Student: A glutamine on the target meets both CDR2 and CDR3 of this nanobody. The target is a CZB domain-containing protein from Kluyvera, possibly just one domain of it.

Target sequence: MAWRERWLTALRENRGHDFDITQVSSDAVCQVGKWIYNEGASFANYPEYEHFRILHAKFHQCAGNIVALHQKGHFLDAFAAVSNDLMPLSEEVGLSLGALLEASQR

Starting nanobody: QVQLQESGGGLVQPGGSLRLSCAASGRTSSFTAYGWFRQAPGKGREFVASILVAVGSTDYTDSVKGRFTISRDNAKNTMYLQMNNLKPEDTATYYCARGDFLGFPNREEDYDHWGQGTQVTVSS

The predicted pose of the binder on its target:
Amino acid sequence: MAWRERWLTALRENRGHDFDITQVSSDAVCQVGKWIYNEGASFANYPEYEHFRILHAKFHQCAGNIVALHQKGHFLDAFAAVSNDLMPLSEEVGLSLGALLEASQR
Amino acid sequence: QVQLQESGGGLVQPGGSLRLSCAASGRTSSFTAYGWFRQAPGKGREFVASILVAVGSTDYTDSVKGRFTISRDNAKNTMYLQMNNLKPEDTATYYCARGDFLGFPNREEDYDHWGQGTQVTVSS
């Protein structure tokens, strides 16, 4: 995923200050986030929608916390959270979107 | 290897229309997003429109809302940008780009594959 490569590269190169924590923490500004709060709201009757929305919000909260750690100079903690928290969350978000799309087609 | 090829650019008078195409080779998944960006002489590359494959969700920069429509042909792995009511300010090289569902639509750095560009000139 391109965003992951951009993110990891910027953090490794000590460019964490290039991120806006408010934007990174928001679950409404990425590609799927814009969908969740617009056309995606029509899926609110599926339990999979709320589950996906919550996981996606947790992913962005995690991303924001990692940027905050990196900007404060807590580099080891930031990189550990990428591996231990952000990457597993990104995978769960993808699986939950797939489950929502599958449920919506039945 | 993903390759993107734009077509459909040209010279058009103000008020006219063009349809740009972006043919994608390689796999497109439900998690794929496609975008159109443009670059006018002396300016940086700016966001125009995006589409998220899984759900057909679209986004547009404000200056093109109501005039431009991004769409996808599900069968042909081809994205389109329908441009109506063209203005001289729309003159630019237009680029197709590929990213993913977690990228920001308007951040070119969140797109990992780019086409070569097609020129659109709106003569005043």

Numbering runs sequentially along each chain, without an antibody scheme. What surrounds that glutamine?

Tutor: It is the target's Gln31, in a mostly helical site that includes Val32, Lys34 and Trp35, a stretch around Gly94 and Leu97, and Trp3 and Arg6 near the N-terminus. All the structures and binding effects we discuss are predicted by computation, not measured in a laboratory.

Student: Each variant is compared with the reference, the best design so far. What does p.Asp100Lys do? The binder's Asp100, in CDR3, touches the target's Met1 and hydrogen-bonds to its Ala2 backbone.

Tutor: It is predicted to be severely damaging, leaving no reliable binding pose. Lysine cannot accept that hydrogen bond, and its positive charge may suit the target's N-terminus poorly.

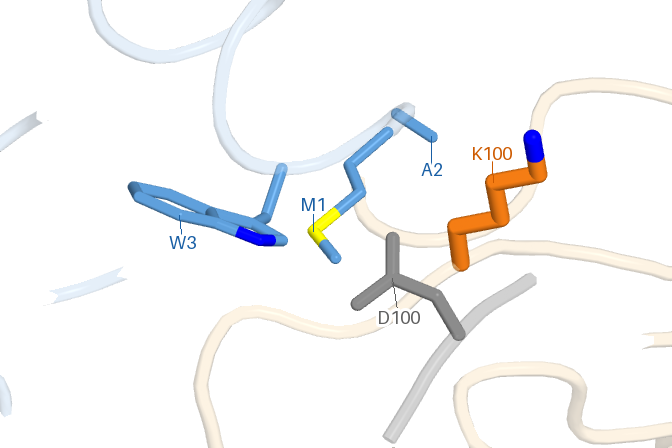
The p.Asp100Lys variant laid onto the earlier pose near Met1, Ala2 and Trp3, with the old side chain gray, the new one orange and target residues blue. Throughout, dashed lines are the polar contacts of just the one model drawn; the text counts only contacts that most of the models share.

Student: And p.Gly103Ile + p.Asp110Trp in CDR3? Gly103 makes a backbone hydrogen bond with the target's Gln31, while Asp110 lies against its Trp3 and forms a salt bridge with Arg6.

Tutor: The prediction is heavily damaging, with no dependable pose. Isoleucine may strain the loop and tryptophan removes the charge pair, so either could be responsible.

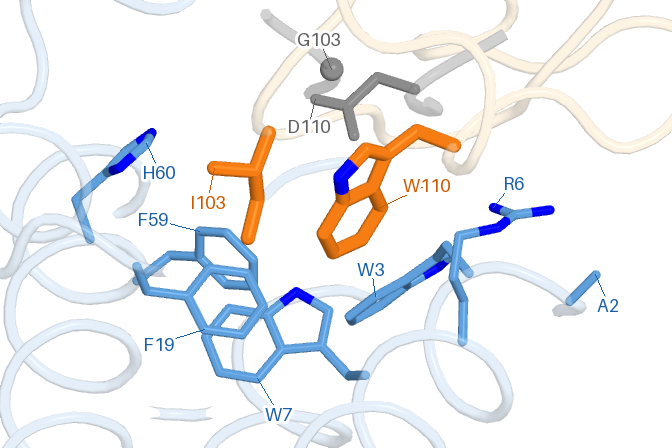
The p.Gly103Ile + p.Asp110Trp substitutions with target Trp3, Arg6 and Phe59.

Student: What about p.Arg107Leu + p.Asp112Thr? In CDR3, Arg107 hydrogen-bonds to the target's Gln23 and sits near the like-charged Arg6. Asp112 touches Ala2.

Tutor: That pair is predicted to be very damaging, and the binder's placement becomes uncertain. Any relief of charge repulsion seems outweighed by what the substitutions remove.

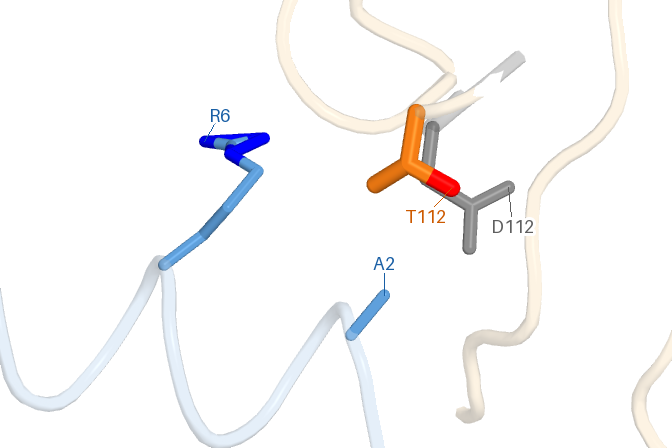
The p.Asp112Thr substitution beside target Ala2 and Arg6.

Student: How does p.Asp100Gly + p.Pro105Leu fare? Asp100 meets the target's Met1 and Ala2, and CDR3's Pro105 rests against its Cys30, Gln31 and Lys34.

Tutor: It is expected to be strongly damaging, and no convincing complex emerges. Both substitutions could loosen the loop, and glycine also gives up the aspartate's contacts.

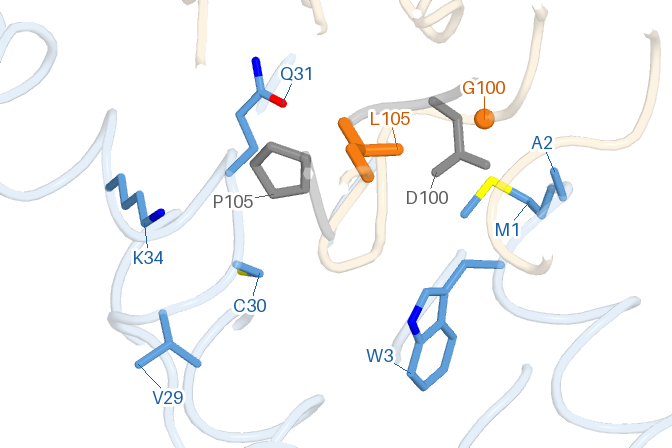
The p.Asp100Gly + p.Pro105Leu substitutions with target Met1, Ala2, Cys30, Gln31 and Lys34.

Student: Then p.Asp100Glu + p.Asp112Glu lengthens both aspartates that touch the target's Ala2, keeping their charge.

Tutor: The predicted effect is severely damaging, without a trustworthy pose. Reach may matter as well as charge, at one position or both.

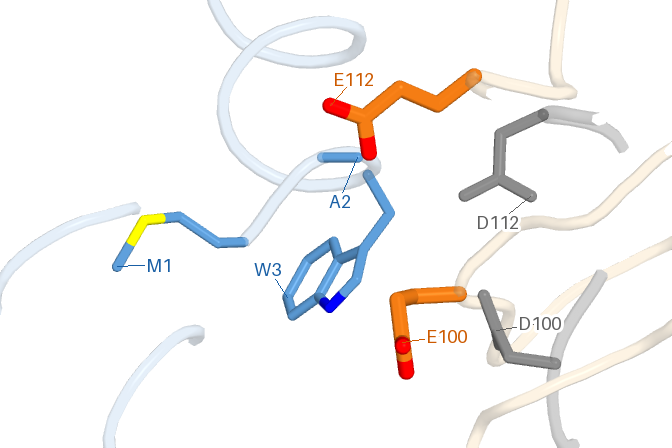
The p.Asp100Glu + p.Asp112Glu substitutions near target Met1, Ala2 and Trp3.

Student: What of p.Phe31Asn in CDR1? The binder's Phe31 lies against the target's Gly94 and Leu97.

Tutor: This is predicted to be advantageous and becomes the reference. Asn31 still touches Gly94. In CDR2, Ala54 now reaches Leu97, Leu52 meets the target's Gln31, and Ser57 gains a backbone hydrogen bond to that glutamine. Some contacts go, including the Asp100 bond to Ala2. Removing the bulky ring may let CDR2 settle closer.

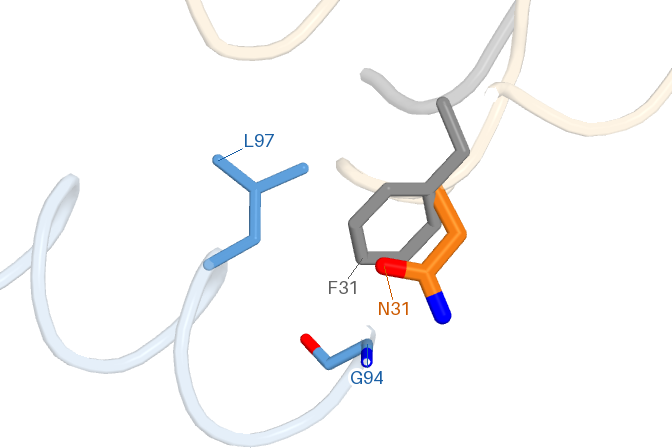
The p.Phe31Asn substitution beside target Gly94 and Leu97.

Student: And p.Leu52Asn, where the leucine now contacts the target's Gln31 and Val32?

Tutor: Predictions make it highly damaging, with no well-defined pose. Asparagine is similar in size but polar, probably a poor partner for the valine's hydrocarbon surface.

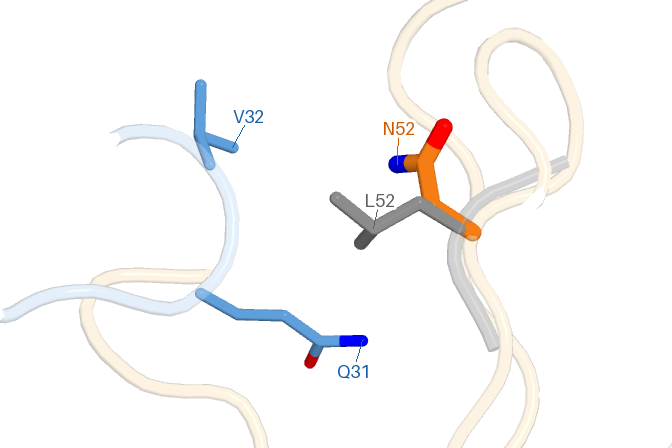
The p.Leu52Asn variant laid onto the earlier pose by target Gln31 and Val32.

Student: How about p.Ser50Asp + p.Asp59Tyr in CDR2? Ser50 hydrogen-bonds to the target's Gln31, and Asp59 leans on it.

Tutor: Together they are predicted to be damaging. Asp50 keeps the hydrogen bond, but Tyr59 only grazes Gln31, and Asp100 loses its hold on the target's Trp3. Burying a charge at 50 or adding bulk at 59 may shift the binder.

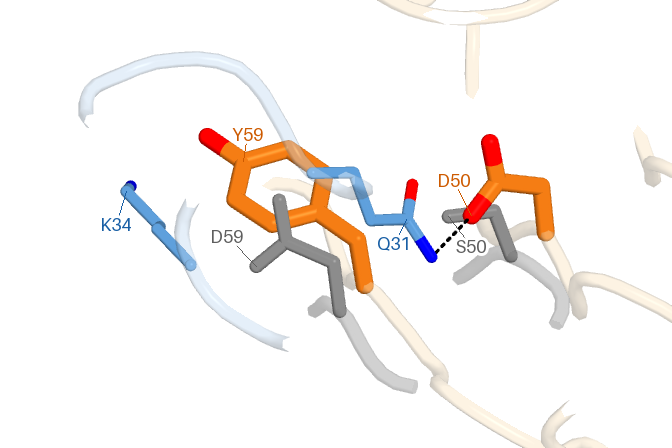
The p.Ser50Asp + p.Asp59Tyr substitutions with target Gln31 and Lys34.

Student: What happens with p.Arg107Gly? In this reference, Arg107 lies against the target's Arg6, positive beside positive.

Tutor: A damaging effect is predicted. Gly107 makes no lasting target contact, and the binder's Asn31 and Phe101 both lose Gly94. The arginine's packing or its support of the loop may be worth more than the repulsion costs.

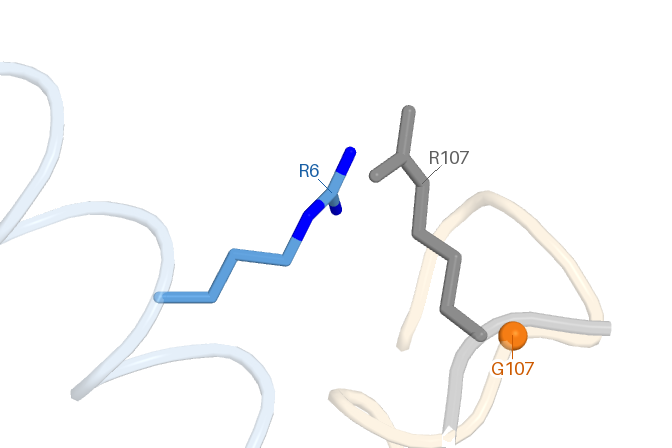
The p.Arg107Gly substitution next to target Arg6.

Student: And p.Ser30Arg + p.Pro105Leu? Ser30 in CDR1 just brushes the target's Leu97, Gly98 and Leu101, while Pro105 touches its Gln31.

Tutor: The pair is predicted to be advantageous, and both substitutions enter the reference. Arg30 lies against Gly98, Leu105 keeps the Gln31 contact, and Asp59 gains a salt bridge with the target's Lys34. A long side chain may cover the helix where glycine leaves room, though neither substitution is isolated. Since leucine can fit at 105, glycine at 100 looks the likelier culprit in their earlier pairing.

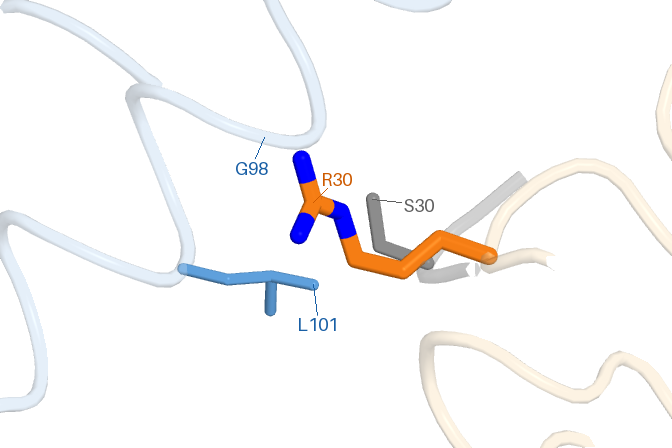
The p.Ser30Arg substitution by target Gly98 and Leu101.

Student: What about p.Asn31His + p.Val55Pro? The binder's Asn31 is now only just in reach of the target's Gly94, and Val55 in CDR2 rests on Trp35.

Tutor: That is expected to be damaging. His31 contacts Gly94 and Pro55 stays on Trp35, but Ala54 loses the target's Leu97. A returning ring at 31 or a proline-constrained backbone could displace CDR2.

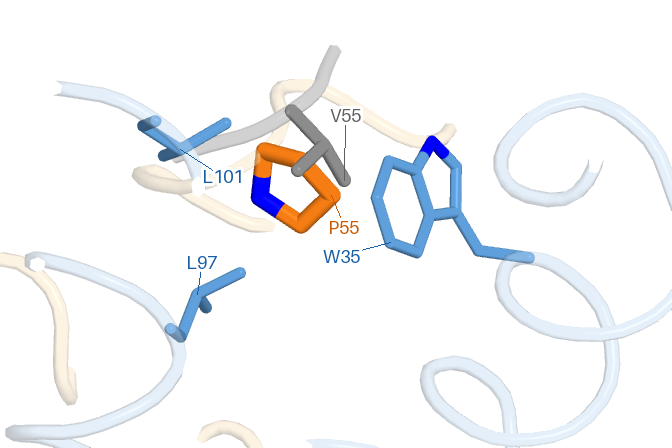
The p.Val55Pro substitution with target Trp35, Leu97 and Leu101.

Student: Then there is p.Asp59Gly + p.Leu105Arg. Asp59 pairs with the target's Lys34, and Leu105 touches its Gln31.

Tutor: The computed outcome is severely damaging, with no credible pose. Removing an acid and adding a positive charge near Lys34 could each contribute.

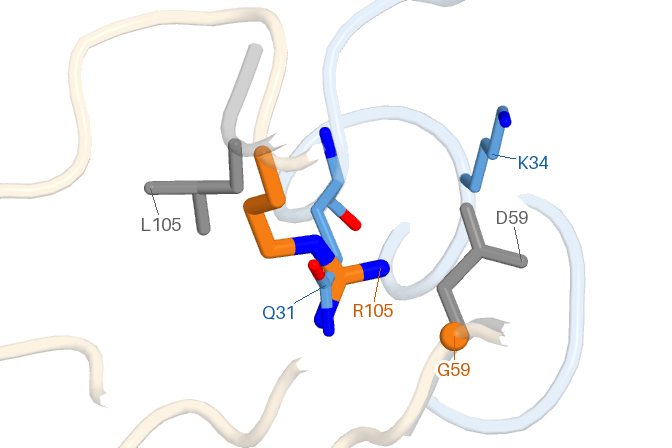
The p.Asp59Gly + p.Leu105Arg variant laid onto the earlier pose near target Gln31 and Lys34.

Student: How does p.Leu52Thr do, at the leucine that meets the target's Gln31 and Val32?

Tutor: It is predicted to be very damaging. Thr52 scarcely reaches either residue, and new contacts elsewhere, including an Asp100 salt bridge to the target's Arg4, do not compensate. Taken with asparagine, this suggests the spot needs leucine's reach and nonpolar surface.

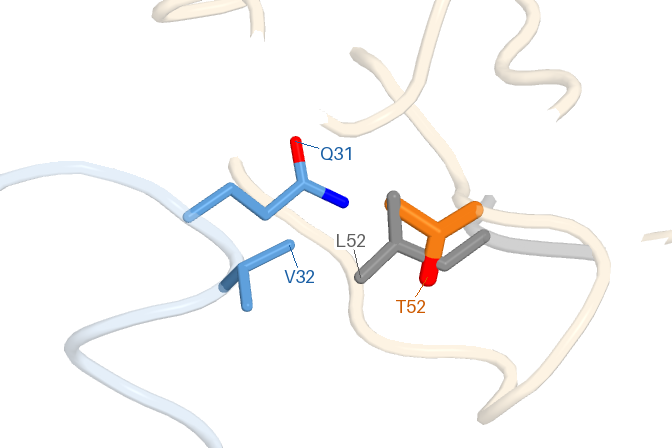
The p.Leu52Thr substitution beside target Gln31 and Val32.

Student: And p.Phe104Leu in CDR3? The ring covers the target's Gln23, Val29 and Cys30.

Tutor: The prediction is damaging. Leu104 keeps only Cys30, so it may lose packing while still leaving a greasy group partly exposed.

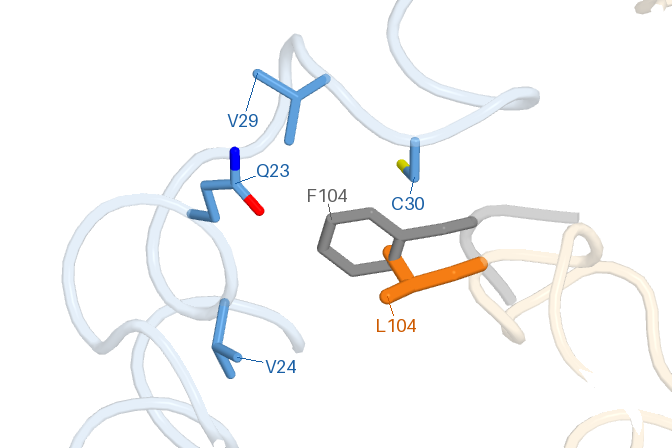
The p.Phe104Leu substitution with target Gln23, Val29 and Cys30.

Student: What does p.Ser50Arg + p.Asp110Thr give? Ser50 hydrogen-bonds to the target's Gln31, and Asp110 has only a faint contact with Arg6 in this reference.

Tutor: It is predicted to be strongly damaging, and the pose is unresolved. Arginine may be too large beside Gln31, while threonine removes a charge complementary to Arg6.

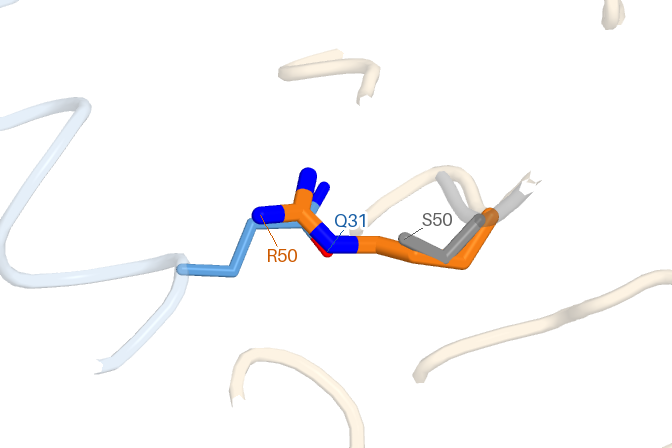
The p.Ser50Arg variant laid onto the earlier pose at target Gln31.

Student: How about p.Phe104Asn + p.Glu109Asp? Phe104 sits on the target's Gln23, Val29 and Cys30, and Glu109, also in CDR3, has a backbone hydrogen bond with Arg6.

Tutor: This variant is predicted to be advantageous, and the reference takes both substitutions. Asn104 only skims Arg6, as Asp109 does Ala2 and Arg6. Elsewhere, Arg30 gains the target's Leu101, Asp59 its Gln31 and Asp100 its Met1. The local contacts do not explain the gain. The loop may settle differently, with polar asparagine handling exposure better than leucine, but neither substitution can be credited alone.

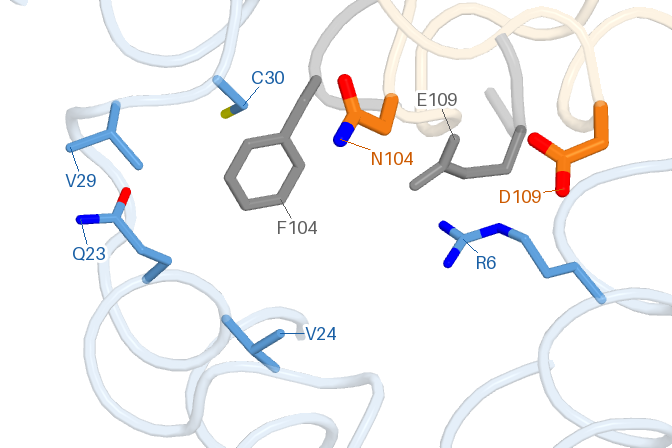
The p.Phe104Asn + p.Glu109Asp substitutions with target Arg6, Gln23, Val29 and Cys30.

Student: And p.Asn31Ser + p.Asp110Tyr? The binder's Asn31 grazes the target's Gly94, while Asp110 lies against Trp3 and again forms a salt bridge with Arg6.

Tutor: A heavily damaging result is predicted, with no reliable complex. I suspect the lost salt bridge, since every replacement of Asp110 fares badly, though each comes with another substitution.

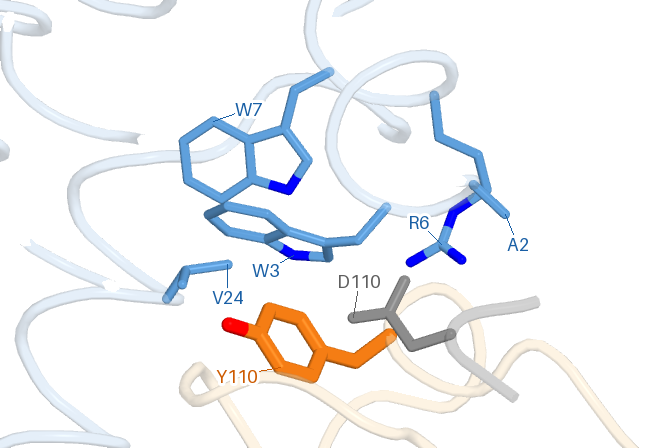
The p.Asp110Tyr substitution near target Trp3 and Arg6.

Student: What of p.Leu52Asp + p.Asp109Tyr? Leu52 contacts the target's Gln31 and Val32, and Asp109 lightly touches Ala2 and Arg6.

Tutor: The pair is expected to be severely damaging, and the binder finds no clear placement. A charge against Val32 fits the pattern of poor polar replacements at 52, though the tyrosine may also contribute.

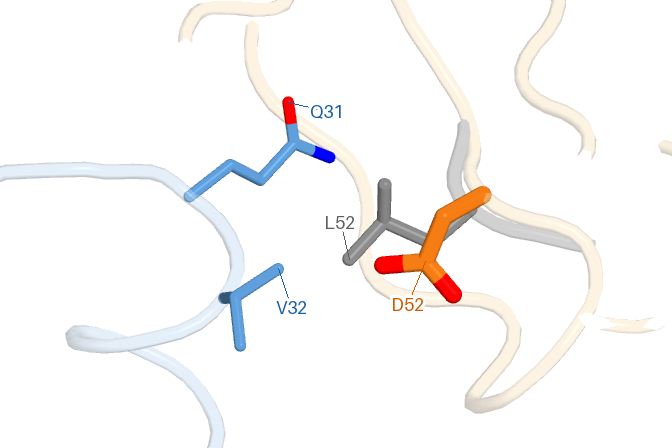
The p.Leu52Asp variant laid onto the earlier pose by target Gln31 and Val32.

Student: And p.Asp59Tyr + p.Leu105Arg? Both old residues touch the target's Gln31, and Asp59 also forms the salt bridge with Lys34.

Tutor: It is predicted to be very damaging, with no dependable pose. As in the earlier variant with Arg105, the Lys34 region loses an acid and gains a like charge, and the two effects cannot be separated.

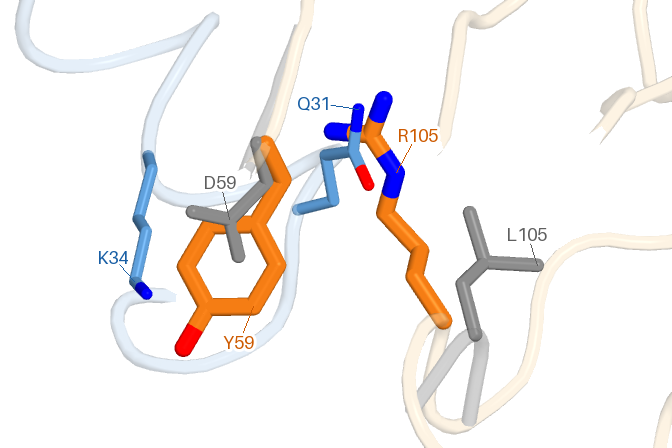
The p.Asp59Tyr + p.Leu105Arg variant laid onto the earlier pose near target Gln31 and Lys34.

Student: Which design comes out best overall?

Tutor: The one carrying p.Ser30Arg + p.Phe31Asn + p.Phe104Asn + p.Pro105Leu + p.Glu109Asp. It is predicted to be strongly advantageous over the start, with a confidently modelled interface.

Final nanobody: QVQLQESGGGLVQPGGSLRLSCAASGRTSRNTAYGWFRQAPGKGREFVASILVAVGSTDYTDSVKGRFTISRDNAKNTMYLQMNNLKPEDTATYYCARGDFLGNLNREDDYDHWGQGTQVTVSS

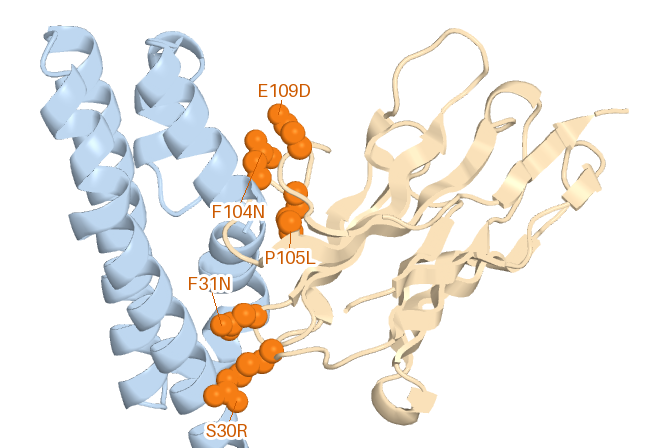
The whole final complex, with the target pale blue, the binder pale orange and side chains that differ from the start as orange spheres.

Student: So what does this target want from a binder?

Tutor: The predictions favor surrounding the target's Gln31 with small hydrogen-bonding side chains, Ser50 and Ser57, and with leucines at 52 and 105. Leu52, which also covers Val32, has the clearest support from single substitutions. Other nonpolar contacts come from Val55 on Trp35, Ala54 on Leu97, Phe101 on Val32, Val93, Gly94 and Leu97, and Leu102 on Phe59, Ser90 and Val93, although Ala54, Phe101 and Leu102 are never varied.

They also favor aspartates at 59 for the target's Lys34, at 110 for Arg6, and at 100 and 112 for the N-terminus, though much of that evidence comes from paired substitutions. Arg107 is preferred despite its like-charged neighbor, and Asn31 over a ring in CDR1. Arg30, Asn104 and Asp109 are supported only as parts of pairs.

The predictions argue against polar or shorter residues at 52, lysine at 100 and glycine at 107. Less certainly, they disfavor arginine at 50 or 105 and giving up the acids that face the target's Lys34 and Arg6.